Interviewer: A phenylalanine on a helix of the target, the ribonuclease VapC from Pseudomonadota, offers its ring to a 73-residue minibinder.

Target sequence: MIVVDTSVWIFALRDVQRESVAKLHRATAQGKILLGDMVLLEVLRGAHDDRHATFLETHLRKYPIVPMMDDRLAVAAAANYRHLRARGITIRALADLIIATFCIEHGHMLLHDDRDFLPMAEYLGLQLA

Starting binder: QEEPPDIFILVRMAKLFRKMAKGIDDDAPSSFYDTAAKYPDATPEELAYRAFKSLGDGYAHLAPEVLREFRAQ

Here is the predicted structure of the unmutated complex.
């Protein structure tokens, strides 16, 4: 399956033309999309008001929504963080670390539009869509 | 019979609805979002009709214009 990062959802929901958004549309048509609950949180917190948030939630629930965090993932994510730190790389966003680790641990690809994921593809085996 | 639109299509419809409702309802994007949330399985035709009807019964005739512009995209 393909997990889609918040960065791509934001561009797509703004109707911005980008390669990542084109990939999102193709993967949607193929039924390959997973919506992580942390991604849902980040998209909904950016809504303009409650009416917009309700609209987003109602229609985003048409995608399979999966919980991204549990105790096993927390251990794996912490190890991934230390591995990158040992290479002089600090992931600033906890959500990015969790999203990337979720994809690695479950064998999913990540569709993103955020350079902060590139070190995790290079060093941790994150597969990019 | 058209399929229910996905969220990306709905975002584009909301933009067109705002354009077409200019001067009628300054809060038109939020009104469309309410309609799309209330009728999550509605076709584009049904949504356009219901969205303009929600502005007042006399505005339902604008729904064909939004649909035409949306499909011409």
């Amino acid at each position: 399956m393909i997990v889609v990062d918040t960065s791509v959802w934001i561009f797509a929901l703004r109707d911005v033309q980008r390669e990542s958004v084109a990939k999102l549309h193709r993967a949607t048509a193929q039924g390959k999309i997973l919506l992580g609950d942390m991604v849902l949180l980040e998209v909904l917190r950016g809504a303009h008001d409650d009416r917009h948030a309700t609209f987003l939630e109602t229609h985003l629930r048409k995608y399979p929504i999966v919980p991204m965090m549990d105790d096993r993932l927390a251990v794996a994510a912490a190890a991934n963080y230390r591995h990158l730190r040992a290479r002089g790389i600090t992931i600033r966003a906890l959500a990015d670390l969790i999203i990337a680790t979720f994809c690695i641990e479950h064998g999913h690809m990540l569709l993103h539009d955020d350079r902060d994921f590139l070190p995790m593809a290079e060093y941790l085996g994150l597969q990019l869509a | 019979q058209e399929e229910p639109p996905d969220i990306f299509i709905l975002v584009r419809m909301a933009k067109l609805f705002r354009k077409m409702a200019k001067g009628i309802d300054d809060d038109a994007p939020s009104s469309f979002y309410d309609t799309a949330a209330k009728y999550p399985d509605a076709t584009p035709e049904e949504l356009a009709y219901r969205a303009f009807k929600s502005l007042g019964d006399g505005y339902a005739h604008l729904a064909p214009e939004v649909l035409r512009e949306f499909r011409a995209q």

How do the two meet?

Designer: That ring is the target's Phe55. The binder's first helix lays Ile7, Leu10 and Val11 against it, while its second helix runs along the target's Arg51 to His59. These structures and their binding outcomes, however plausible, are computed and not measured.

Interviewer: Each design is compared with the best so far, the baseline. Would Leu10Phe strengthen the binder's grip?

Designer: No, it weakens the predicted grip. Leu10 rests against the target's Phe55 and His59, and with phenylalanine the binder has no reliable placement. The rigid ring may be too bulky there.

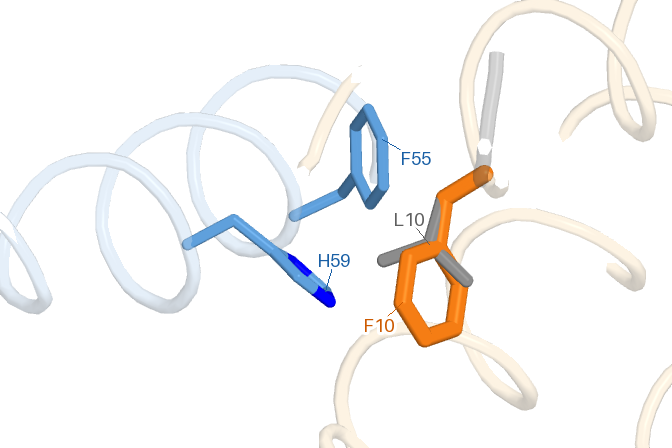
Leu10Phe, with the old side chain gray, the new one orange, and the target's Phe55 and His59 blue. The close-ups each come from a single predicted structure, whose polar contacts are dashed; the discussion ignores those that don't recur across predictions.

Interviewer: Is Ser30Gly something I'd regret ordering?

Designer: No, it improves predicted binding and becomes the baseline. Ser30, in the second helix, hydrogen-bonds to the target's Asp49 and touches Arg51. Glycine trades those contacts for a backbone hydrogen bond to Arg51, while the binder's Val11 loses touch with Phe55. Removing the side chain perhaps lets the arginine reach the backbone.

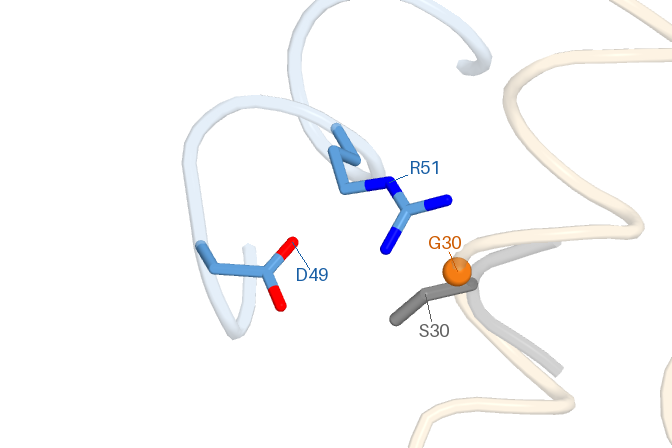
Ser30Gly beside the target's Asp49 and Arg51.

Interviewer: Does Ile7Met impair binding?

Designer: Yes, modelled binding is severely impaired. Ile7 nestles among the target's Leu13, Leu56, His59 and Leu60, and methionine leaves the docking uncertain. Both are hydrophobic, so I infer that this pocket prefers isoleucine's compact, branched shape.

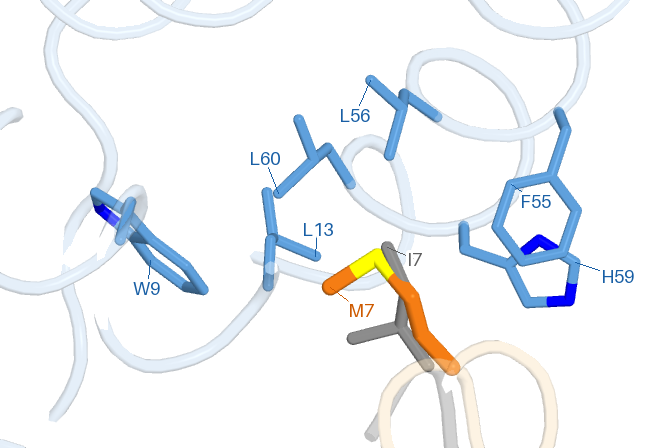
Ile7Met among the target's Leu13, Leu56, His59 and Leu60.

Interviewer: Is Arg12Gly/Ala37Gly favourable or unfavourable?

Designer: Strongly unfavourable in the prediction. The binder's Arg12 leans on the target's Asp15, and its Ala37 grazes the helix around Thr54. The variant has no dependable bound arrangement. A new glycine in each helix could loosen both, but I can't divide the blame.

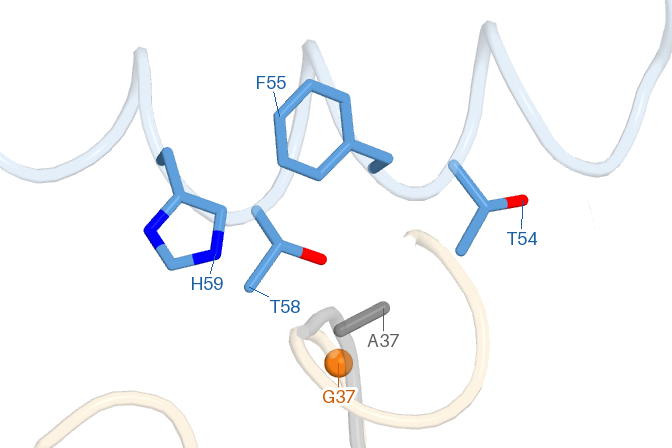
Ala37Gly, laid onto the earlier design's pose, near the target's Thr54, Phe55, Thr58 and His59.

Interviewer: Would Phe8Leu/Leu10Phe tighten the grip?

Designer: No, the computed grip is much weaker, with no trustworthy pose. In the baseline, the binder's Phe8 covers the target's Trp9, Ala12, Leu24 and His25, and Leu10 meets Phe55 and His59. Leu10Phe already hurts alone in the starting design, so this doesn't establish what Phe8Leu does.

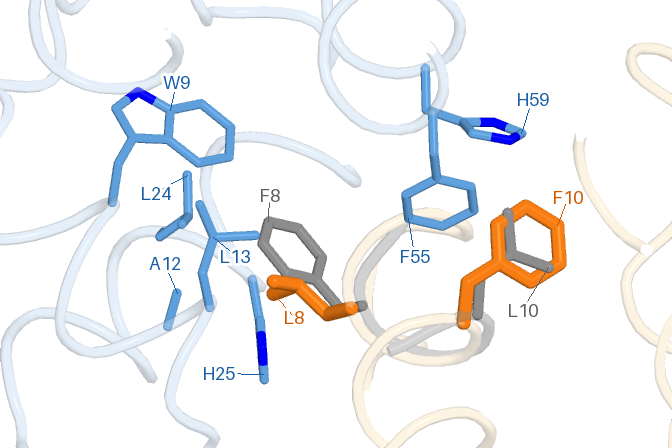
Phe8Leu/Leu10Phe with target residues including Trp9, Leu24, His25, Phe55 and His59.

Interviewer: Would I regret ordering Pro40Ser?

Designer: Probably; predicted binding gets far worse. Pro40, in the loop after the second helix, sits against the target's Thr58, and its backbone hydrogen-bonds to Lys62. With serine, the binder's position is unresolved. Proline's ring restricts the backbone, which may hold the loop ready for those contacts.

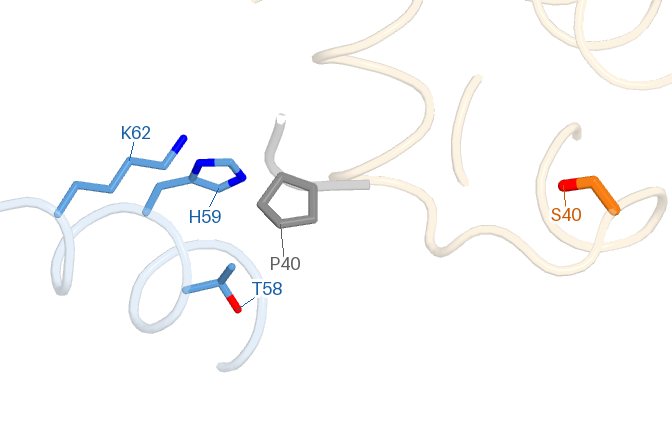
Pro40Ser, laid onto the earlier design's pose, by the target's Thr58, His59 and Lys62.

Interviewer: Does Ala36Gln harm binding?

Designer: Yes, binding is predicted to suffer. Ala36, in the second helix, touches the target's Phe55 and hydrogen-bonds through its backbone to His59. Glutamine also bonds to His59 but gives up Phe55. The binder's Ile7 and Pro40 lose the target's Leu56 and Lys62 respectively, suggesting that the longer side chain shifts the fit.

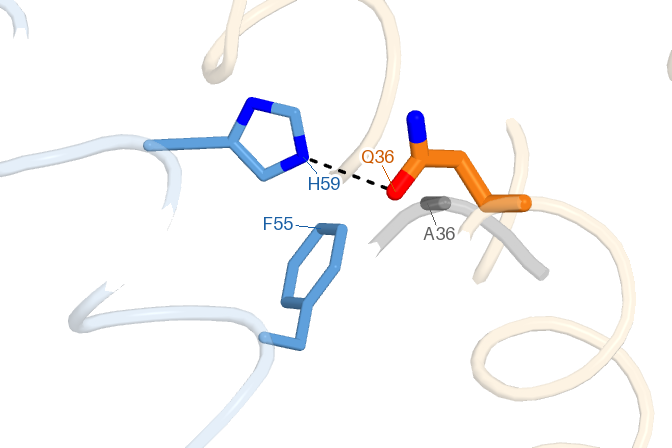
Ala36Gln next to the target's Phe55 and His59.

Interviewer: State whether Val11Arg/Asp27Glu is favourable or unfavourable.

Designer: Very unfavourable, as modelled. The binder's Val11 contacts the target's Leu13, while its loop residue Asp27 only brushes Arg51. No convincing complex emerges with the pair. A long, charged arginine may suit that hydrophobic spot poorly, though neither mutation is isolated.

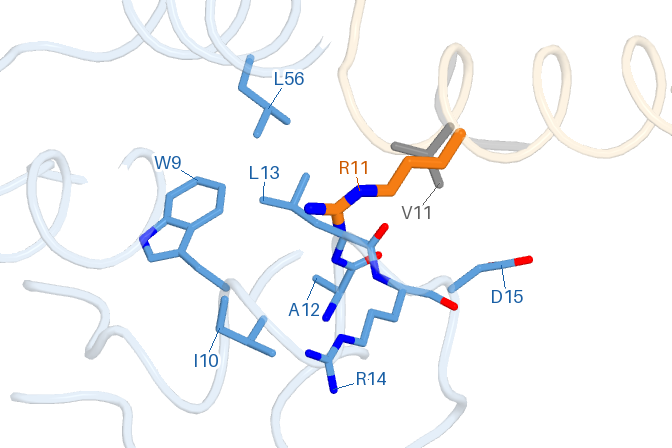
Val11Arg, laid onto the earlier design's pose, with target residues including Trp9, Leu13, Arg14 and Asp15.

Interviewer: Would Ser31Lys strengthen the hold on the target?

Designer: Yes, it greatly strengthens predicted binding and becomes the baseline. Serine and lysine alike only skim the target's Arg51, so the contacts don't explain the gain. Lysine favours helices more than serine does and might steady the second helix.

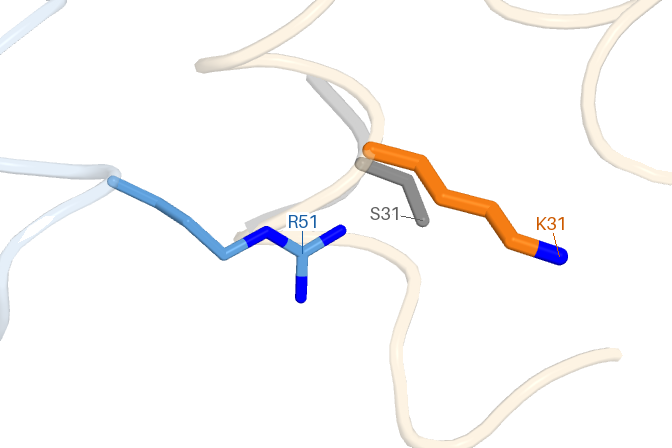
Ser31Lys near the target's Arg51.

Interviewer: Is Lys31Gly an order I'd regret?

Designer: Probably; expected binding falls sharply, so lysine stays. Glycine has the same marginal contact with the target's Arg51. It is a poor helix former, so helix stability could account for all the residues seen here, although that remains an inference.

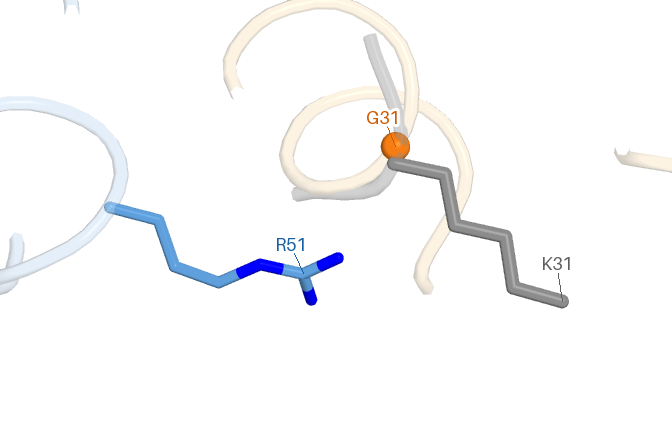
Lys31Gly near the target's Arg51.

Interviewer: Does Tyr33Leu impair binding?

Designer: No; predicted binding is about the same, and the baseline keeps tyrosine. Tyr33, in the second helix, lies against the target's Arg51, His52 and Phe55. Leucine retains His52 and Phe55, while the binder's Asp34 stops packing against Arg51. Its Ile7 gains the target's Phe55 and its Phe8 gains Leu13, which may compensate.

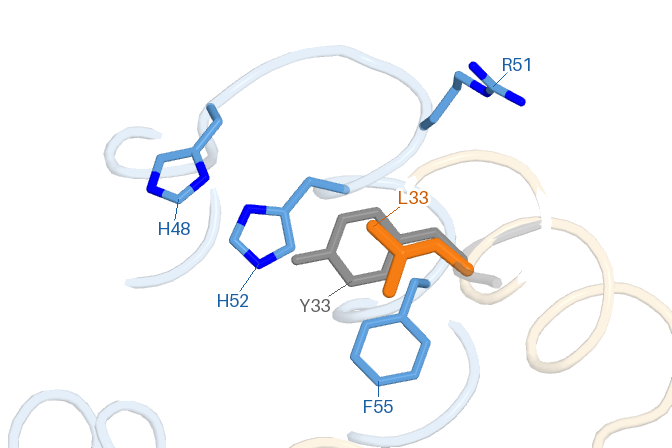
Tyr33Leu with the target's His48, Arg51, His52 and Phe55.

Interviewer: Is Ile9Gln/Glu45Ser favourable or unfavourable?

Designer: Favourable, by prediction, and both mutations join the baseline. Position 9 is in the binder's first helix and 45 in its third. Neither keeps a consistent contact with the target before or after, so the interface offers no explanation. The benefit could lie in the binder's own fold and come from either mutation or both.

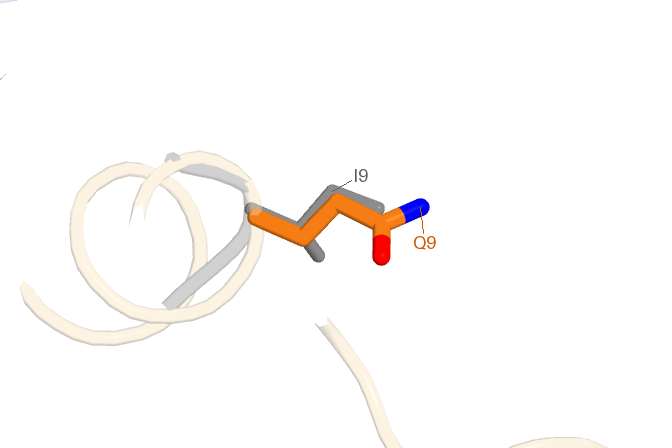
Ile9Gln, with no target residue close enough to be drawn.

Interviewer: Would Ala37Glu give a firmer grip?

Designer: No, the modelled grip is far weaker. Ala37 touches the target's Thr54. Glutamate keeps that and adds packing and a hydrogen bond with Thr58. However, the binder's Ile7, Asp34 and Pro40 lose their packing against Leu56, Arg51 and Thr58 respectively. Accommodating the larger side chain seems to cost more than the new bond returns.

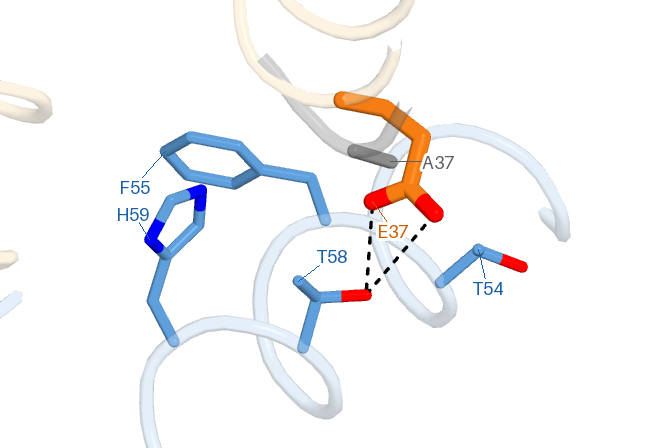
Ala37Glu against the target's Thr54, Phe55, Thr58 and His59.

Interviewer: Binding-wise, would I regret Asp27Leu?

Designer: Probably; the prediction is much worse. In this baseline, Asp27 forms a salt bridge with the target's Arg51. Leucine hardly reaches the arginine, and the binder's Ile7 also loses Leu56. The missing negative charge is the likely cause.

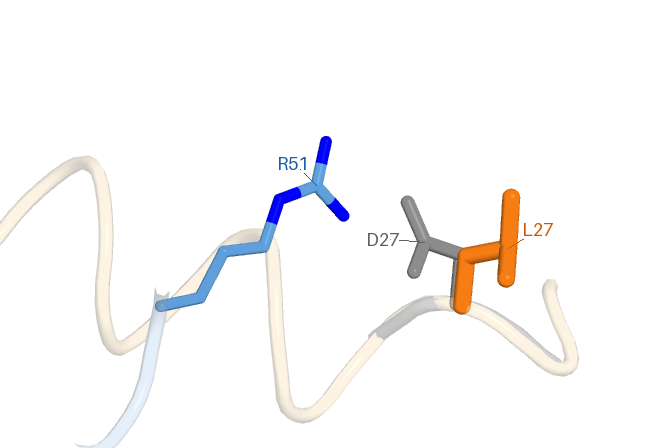
Asp27Leu beside the target's Arg51.

Interviewer: Does Phe8Leu alone impair binding?

Designer: No; computed binding stays roughly level, and phenylalanine remains in the baseline. Leucine holds the target's Leu24 and His25 but releases Trp9, Ala12 and Leu13, and the binder's Lys15 loses its hydrogen bond to the backbone of Arg14. The remaining packing apparently suffices. That points toward Leu10Phe, or the combination, as the trouble in the earlier pair, although the baseline differs.

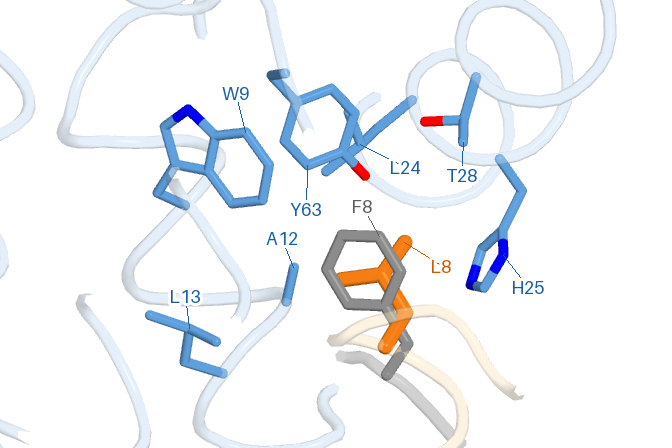
Phe8Leu among target residues including Trp9, Ala12, Leu13, Leu24 and His25.

Interviewer: State whether Phe8Val/Asp27Glu is favourable or unfavourable.

Designer: Unfavourable for predicted binding. Of the ring's target partners, valine keeps only Leu24, while Glu27 preserves the salt bridge to Arg51. The binder's Asp6 picks up the target's His25 and Thr28, and its Ile7 gains Trp9, but Lys15 loses its bond to Arg14 and Asp34 its packing on Arg51. I suspect valine is too short, yet the longer acid could also contribute.

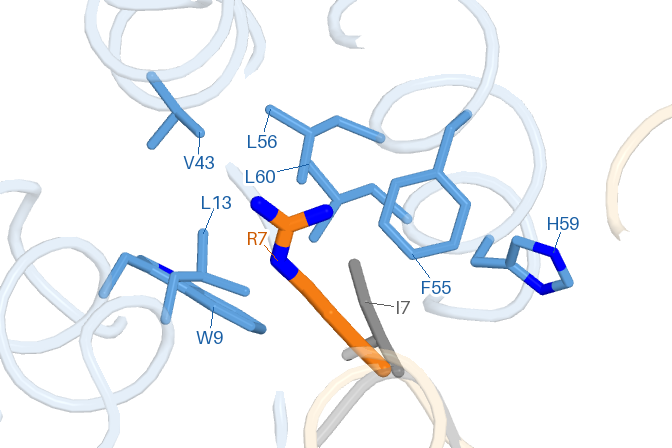
Ile7Arg, laid onto the earlier design's pose, among the target's Leu13, Leu56, His59 and Leu60.

Interviewer: Ile7Arg comes just before that pair, on the same baseline. Would it strengthen the grip?

Designer: No, it greatly weakens the predicted grip. Isoleucine fits against the target's Leu13, Leu56, His59 and Leu60, whereas arginine leaves the binder without a credible placement. Burying a charge among leucines is costly, and since methionine also fares badly, shape probably matters too. Neither this design nor Phe8Val/Asp27Glu is carried forward.

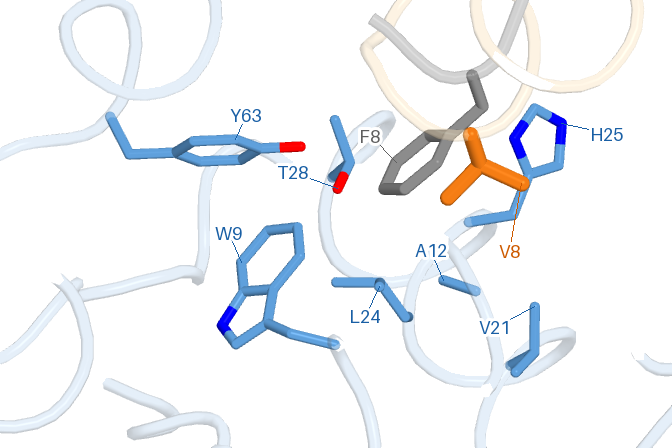
Phe8Val among target residues including Trp9, Leu24, His25 and Thr28.

Interviewer: Which design is best overall?

Designer: The one carrying Ile9Gln/Ser30Gly/Ser31Lys/Glu45Ser. It is predicted to bind far better than the start, with a confidently modelled interface.

Final binder: QEEPPDIFQLVRMAKLFRKMAKGIDDDAPGKFYDTAAKYPDATPSELAYRAFKSLGDGYAHLAPEVLREFRAQ

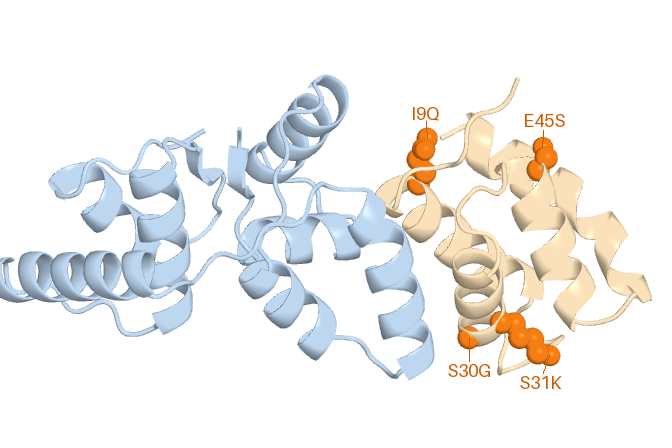
The whole final complex, with the target pale blue, the binder pale orange, and side chains that differ from the start as orange spheres.

Interviewer: What does this target want from a binder?

Designer: On the first helix, the predictions favour closely fitted hydrophobic side chains: isoleucine at 7 for the target's leucine-lined pocket, leucine at 10 against Phe55 and His59, and phenylalanine or leucine at 8 against Leu24 and His25. The best design also keeps Val11 on the target's Leu13 and Lys15 paired with Asp15.

Around the target's Arg51, they favour aspartate at binder position 27 and glycine at 30, with Asp34 also forming a salt bridge. Lysine is preferred at 31 despite little contact, and 33 accepts tyrosine or leucine. Further along, they favour small alanines at 36 and 37 and proline at 40.

They argue against long side chains at 7, an aromatic ring at 10, removing the charge at 27, glycine at 31, and larger polar residues at 36 or 37, even when those offer a hydrogen bond.